Designing a nanobody against a DUF960 domain-containing protein

The target is a DUF960 domain-containing protein from Lactobacillaceae: MFQATDKRFATIAVASQLPDALIDALWLIIDHDLQGVFPLKNLLQFSIAANDQNNVQISFDSETTGDQIAIDTQAAYHTSYPETVLAYDDGHSQTILLPSDVDQD

The starting nanobody, numbered sequentially like the target, is: EVQLVESGGGLVQPGGSLRLSCVGSGRGLGIGQMGWYRQAPGQEPEFLARINILGKTKYADSVKGRFTISRDLAKSTVYLQMDYLKPEDTAVYYCNARLLFFGAEAWGQGTQVTVSS

The predicted pose of the binder on its target:
């Protein structure tokens, strides 16, 4: 899952709440830090938080292995950023989305 | 476009069980949620159960405890296990999918379930 592809998208909710640099960082983490390191399933969960320098830290928890990685960015943290961001691969396209894009009730 | 195909319907005696399957196929922005509805002749469609890609489920009170929804994300497949079936469960059962973008929905053609002695 999550082989590199030209069919990568973000929902309107993601695009409105995260800068392009962080969306790009999520894809780079998938391609360079996760692929070949963890067995990736259809759905990945990332956490967005502030590090000690008040910059964005993106972390991934592998459900399969229980391992965690955290990657610091140079992007300033804002409390308006979503805490949880998902990546979903349906076998044809890959999408960055929020839990609210899925939970409609 | 997403297409849904139901299977597993049929005739069963009261107290029996059936397992329905619904396979999603096609290209698009992805399926965010799959679920089951049923409709008896002359009735409005009734929501039964749904499951989203996070694994979160919801059941109608009328089937809670008797019906169980599950899914296989890799196969884009949802299942409905129906236990302790009653004559009032007789209906056409429809699979539904809600896509991640634009709130678009897809519906299956339906599968008949008949609970009769």
């Amino acid at each position: 899952m999550f082989q590199a592809t030209d069919k990568r998208f973000a929902t309107i909710a993601v695009a409105s709440q995260l800068p392009d640099a962080l969306i790009d960082a999520l894809w780079l983490i998938i391609d360079h830090d996760l692929q070949g390191v963890f067995p990736l399933k259809n759905l990945l969960q990332f956490s967005i938080a502030a590090n000690d320098q008040n910059n964005v830290q993106i972390s991934f928890d592998s459900e399969t292995t229980g391992d965690q990685i955290a990657i610091d960015t140079q992007a300033a943290y804002h409390t308006s950023y979503p805490e949880t961001v998902l990546a979903y691969d349906d076998g044809h396209s890959q999408t960055i989305l929020l839990p609210s894009d899925v939970d409609q009730d | 476009e997403v297409q849904l195909v139901e299977s597993g319907g049929g005739l069963v005696q009261p107290g029996g069980s059936l397992r329905l399957s619904c396979v999603g196929s096609g290209r698009g922005l992805g399926i965010g949620q799959m679920g089951w509805y049923r409709q008896a002749p002359g009735q409005e469609p009734e929501f039964l159960a749904r499951i989203n890609i996070l694994g979160k489920t919801k059941y109608a009170d009328s089937v809670k405890g008797r019906f169980t929804i599950s899914r296989d994300l890799a196969k884009s497949t949802v299942y409905l296990q129906m236990d302790y079936l009653k004559p009032e469960d007789t209906a056409v059962y429809y699979c539904n999918a809600r896509l991640l973008f634009f709130g678009a929905e897809a519906w299956g053609q339906g599968t008949q379930v008949t609970v009769s002695s």

All structures and changes in binding described here are computed predictions, not measurements.

What does L54S do to the starting design, our first baseline? Computed binding goes down. The binder's Leu54, in CDR2, rests against target Val102, and with serine the nanobody has no reliable pose. A small polar side chain probably cannot replace that hydrophobic contact.

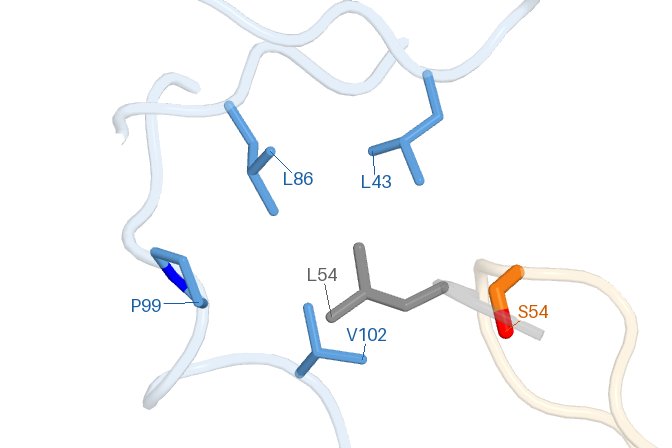
L54S near target Leu43, Leu86, Pro99 and Val102, with the old side chain gray, the new one orange and target residues blue. Throughout, dashed lines are the polar contacts of just the one model drawn; a bond that most other predictions lack is treated as absent in the text.

How does Q33I/M34R/L100I fare? It is expected to be a much stronger binder and becomes the baseline. In CDR1, position 33 makes no lasting contact either way, while the new Arg34 grazes target Val102. In CDR3, Ile100 keeps leucine's contact with target Leu97 and trades Tyr88 for Thr11 and Asp101.

The nanobody also shifts. Its Arg27 meets target Phe9, its Gly28 backbone hydrogen-bonds to Asp90, and its Ile31 reaches Leu43, while CDR2 gives up some packing. No single mutation can take the credit.

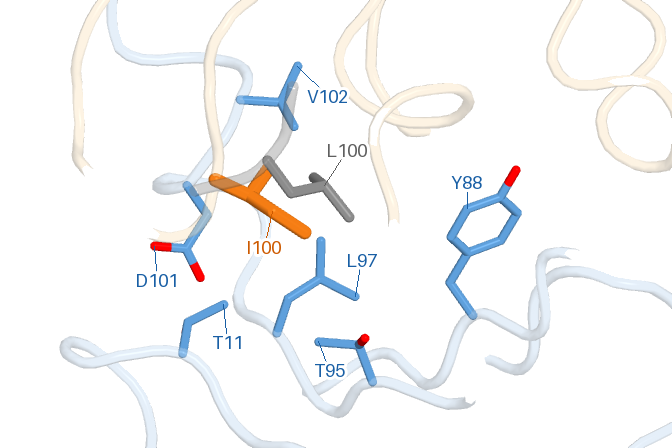
L100I among target Thr11, Tyr88, Leu97 and Asp101.

What about F102N, in CDR3? The modelled interaction gets stronger, and the mutation is carried forward. Neither side chain touches the target consistently, so the contacts do not explain the gain.

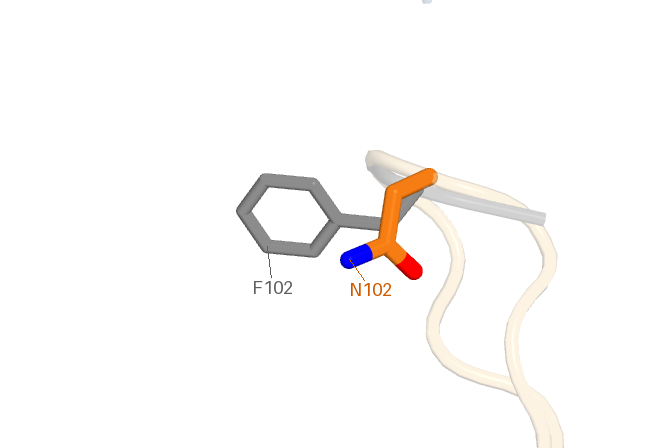
F102N, with no target residue close enough to draw.

What happens with I31T? Computed binding falls sharply. The binder's Ile31, in CDR1, lies against target Leu43 and Tyr88, and the threonine variant finds no dependable pose. Threonine is also branched, but it is smaller and polar, likely a poor match for this hydrophobic patch.

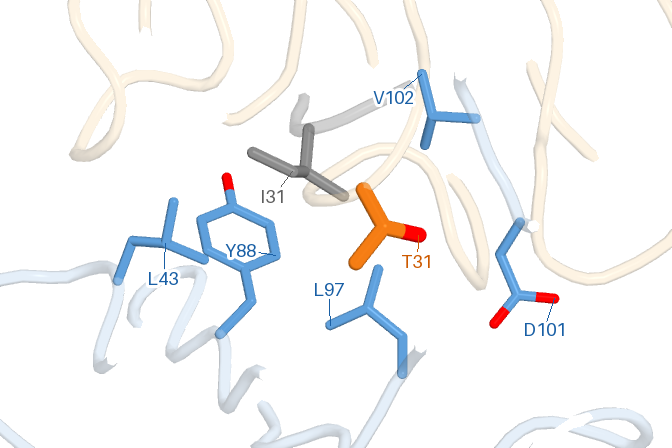
I31T laid onto the earlier design's pose, near target Leu43, Tyr88 and Leu97.

How does N52Y, in CDR2, compare? This variant is expected to be a stronger binder and takes over as the baseline. Asparagine only brushes target Asp103, whereas tyrosine packs against it. The binder's Arg34 and Arg50 gain hydrogen bonds to the backbones of target Gln104 and Asp103, respectively, and Arg50 forms a salt bridge with Asp105. The ring may steady the target's acidic tail beside these arginines.

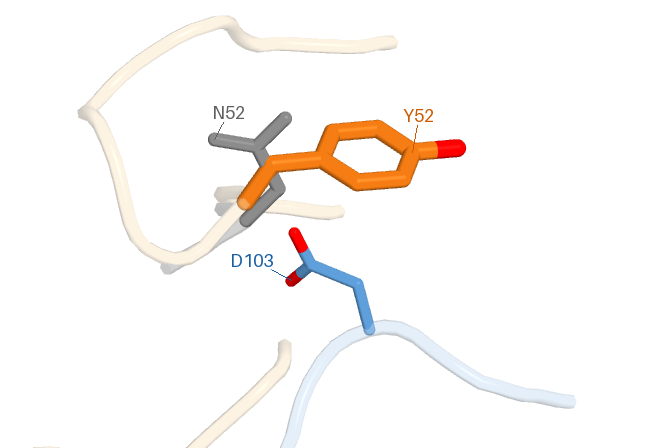
N52Y beside target Asp103.

And Y52S? The modelled interaction gets weaker. Serine hardly reaches target Asp103, and the binder's Arg34 and Arg50 lose their hydrogen bonds to the target backbone. A hydroxyl without the ring appears insufficient.

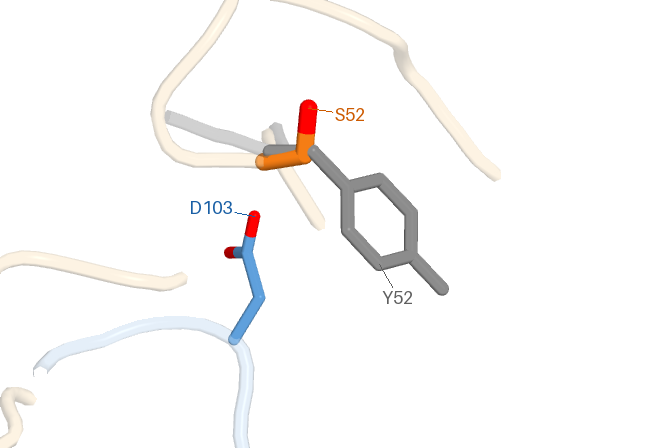
Y52S beside target Asp103.

What does G30V do in CDR1? Computed binding drops a long way. Both glycine and valine merely skim target Tyr88, but contacts change elsewhere. The binder's Ile53 leaves target Leu97, its framework Leu73 stops packing against Tyr88, and its Arg34 swaps packing on Val102 for a hydrogen bond to that residue's backbone. The loop may need a backbone shape that glycine adopts more easily.

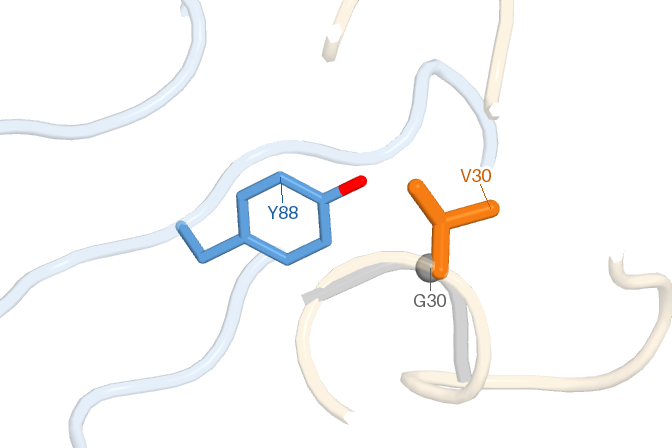
G30V next to target Tyr88.

Does Y52F make a difference? Computed binding is about the same, and the baseline keeps tyrosine. Phenylalanine sits against target Asp103 as tyrosine does, suggesting that the ring matters and the hydroxyl adds little.

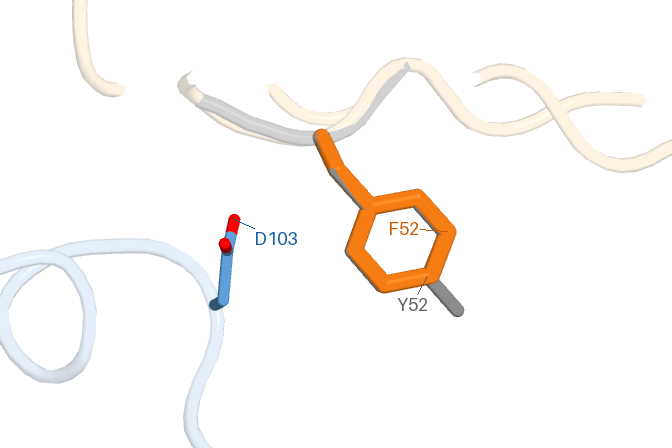
Y52F beside target Asp103.

What comes of I31F? The variant is expected to be a much weaker binder. Phenylalanine retains target Tyr88 but loses Leu43, and the binder's Ile53 moves from target Leu97 to Leu43. Being hydrophobic is apparently not enough here, and a broad, flat ring may be the wrong shape.

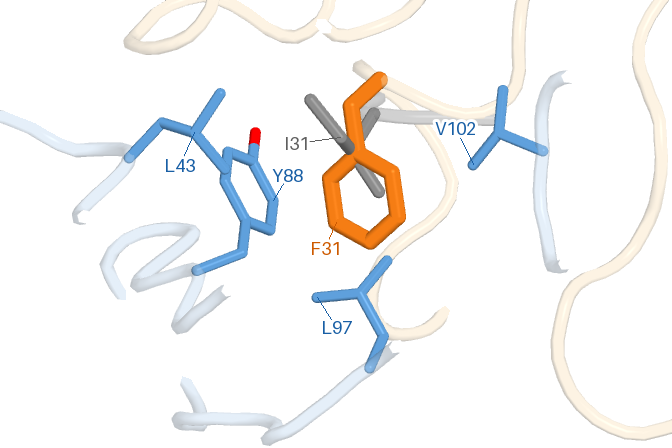
I31F among target Leu43, Tyr88, Leu97 and Val102.

How about R27P/G28F/G30V, all in CDR1? The modelled interaction gets much weaker. Proline loses Arg27's contacts with target Phe9 and Ser93. Phe28 just grazes target Thr95, and Gly28's backbone hydrogen bond to Asp90 is gone. Val30 now packs against target Tyr88, but the binder's Leu73 loses its backbone hydrogen bond there. G30V is costly on its own, so the other mutations' share is unclear.

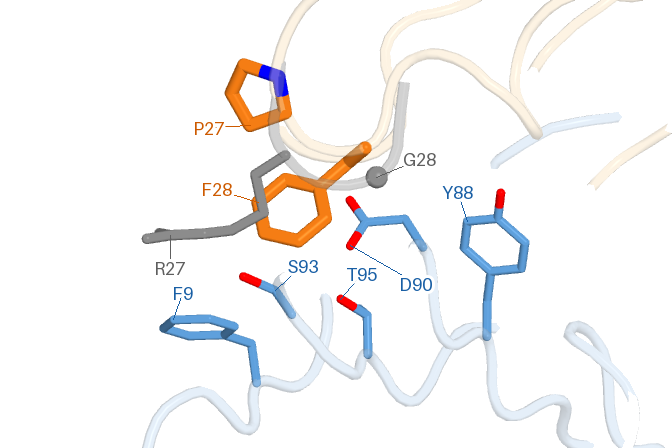
R27P and G28F near target Phe9, Asp90, Ser93 and Thr95.

Where does L29V/I31L/Y52N lead? Computed binding goes down. Binder position 29 has no stable contact before or after, and Leu31 keeps target Leu43 and Tyr88 while adding Leu97. Asn52 has little contact with target Asp103, and the binder's Arg34 and Arg50 lose the bonds they gained with tyrosine. Losing the ring could account for the decline, so this variant does not settle whether leucine suits position 31.

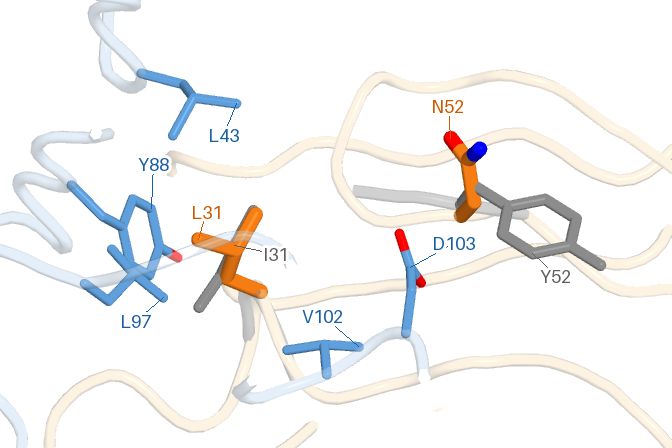
I31L and Y52N near target Leu43, Tyr88, Leu97 and Asp103.

What is the effect of I31S? It is expected to be a far weaker binder. Serine still meets target Tyr88 but not Leu43, which the binder's Ile53 picks up. Nearby, the binder's Arg27 and Gly28 lose their hold on target Phe9, Ser93 and Asp90. Together with the threonine and phenylalanine results, this suggests that a well-fitting aliphatic side chain at 31 anchors CDR1.

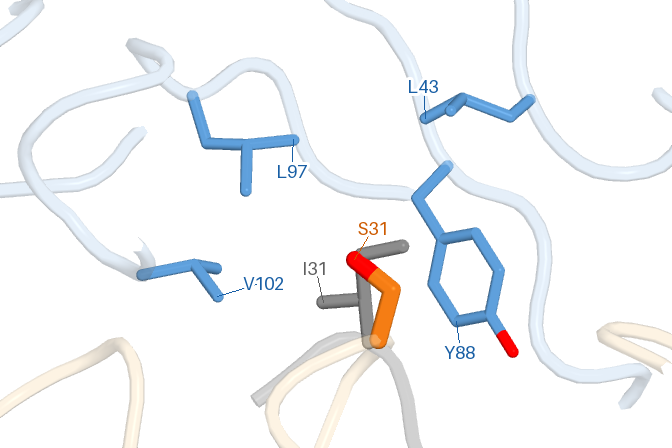
I31S among target Leu43, Tyr88, Leu97 and Val102.

How does Y52T turn out? The modelled interaction weakens. Threonine makes only glancing contact with target Asp103, and the binder's Arg50 loses its hydrogen bond to that residue's backbone. Like serine and asparagine, it seems too small to stand in for a ring.

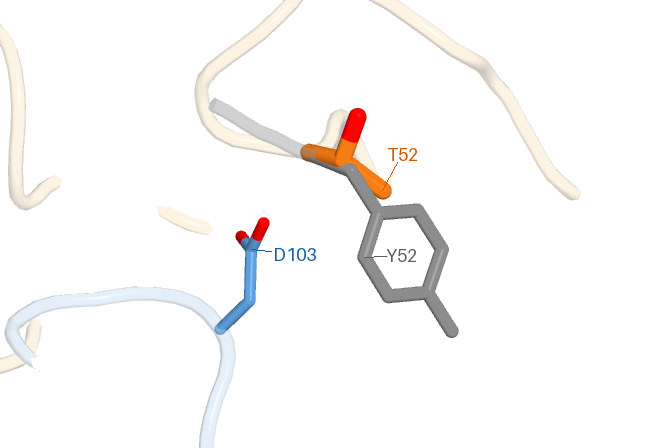
Y52T beside target Asp103.

What follows from R27H/L54K/I100F? Computed binding goes down steeply. His27 touches target His92 instead of Phe9 and Ser93. Leu54 lies against target Gln45 and Leu86 in the baseline, whereas lysine keeps Gln45, loses Leu86 and hydrogen-bonds to Thr84. Phe100 trades target Thr11 for Tyr88, while the binder's Leu73 loses Tyr88 and its Ile53 loses Leu97. The ring may crowd these neighbours, but the mutations' effects cannot be separated.

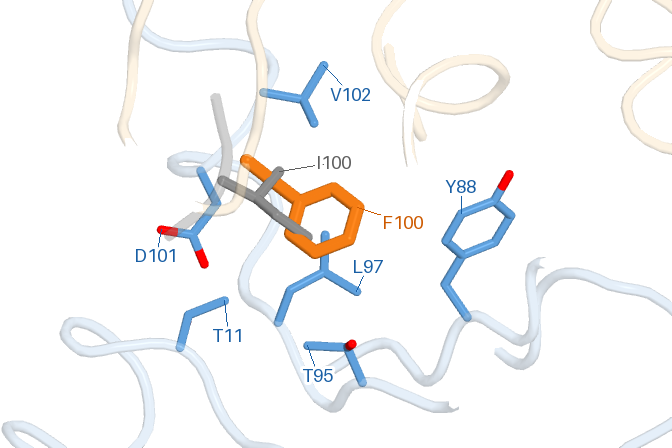
I100F among target Thr11, Tyr88, Thr95, Leu97 and Asp101.

What does I100K bring? The modelled interaction becomes far weaker. The binder's Ile100 nestles among target Thr11, Thr95, Leu97 and Asp101, but lysine abandons them for Gln104. The pose shifts, and despite some new contacts elsewhere, the binder's Arg27 and Arg34 lose their packing. Even with an aspartate nearby, this site appears to prefer a compact hydrophobic group to a long, charged one.

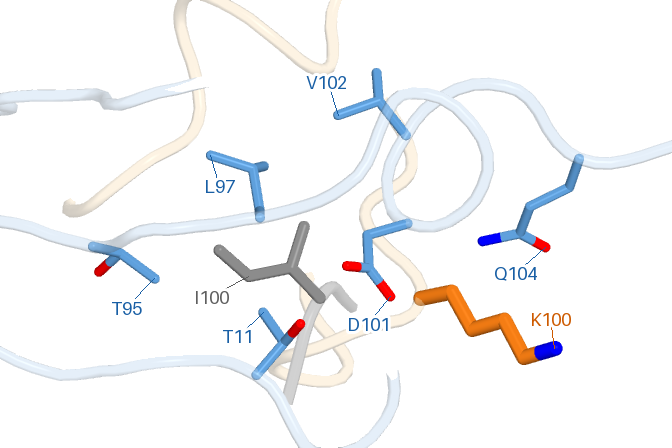
I100K near target Thr11, Thr95, Leu97, Asp101 and Gln104.

And R98N, in CDR3? It is expected to be a weaker binder. The binder's Arg98 hydrogen-bonds to the backbones of target Asp101 and Gln104 and lies against Val102. Asparagine bonds to the backbones of Val102 and Gln104 but loses the packing, and the binder's Ile100 lets go of target Thr95. Arginine's reach and positive charge probably suit this acidic stretch better.

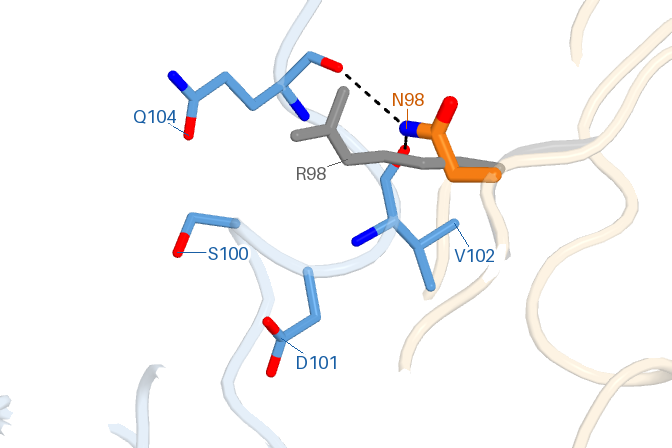
R98N near target Asp101, Val102 and Gln104.

The best design overall is Q33I/M34R/N52Y/L100I/F102N, which has a confidently modelled interface and is expected to be a much stronger binder than the start. Its sequence is: EVQLVESGGGLVQPGGSLRLSCVGSGRGLGIGIRGWYRQAPGQEPEFLARIYILGKTKYADSVKGRFTISRDLAKSTVYLQMDYLKPEDTAVYYCNARLIFNGAEAWGQGTQVTVSS

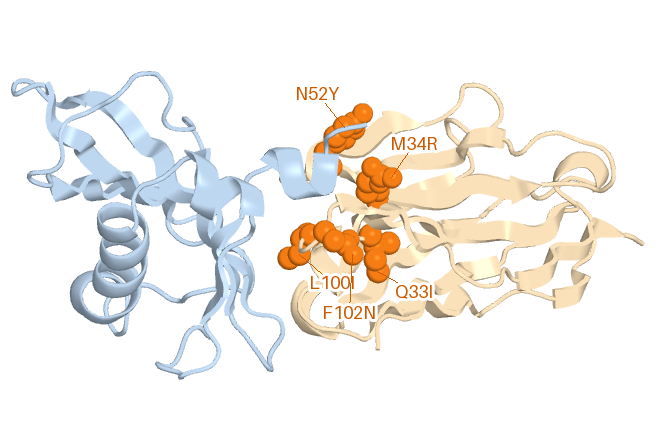
The final complex, with the target pale blue, the binder pale orange and the side chains that differ from the start as orange spheres.

The predictions favor aliphatic side chains over the target's strands. The binder's Ile31 covers Leu43 and Tyr88, and its Ile100 fits beside Thr11, Thr95 and Leu97. Binder Ile53, Leu54, Leu73 and Phe101 extend this hydrophobic surface, though of these only Leu54 is tested by mutation.

Along the target's acidic tail, from Asp101 to Asp105, the predictions favor an aromatic ring at binder position 52, either tyrosine or phenylalanine, and arginine at 98, with Arg34 and Arg50 adding hydrogen bonds and a salt bridge. They also favor keeping the binder's Arg27, Gly28 and Gly30 in CDR1 and its Asn102 in CDR3. The changes to avoid, by these predictions, are small polar residues at 31, 52 and 54, phenylalanine at 31, valine at 30, asparagine at 98 and lysine at 100.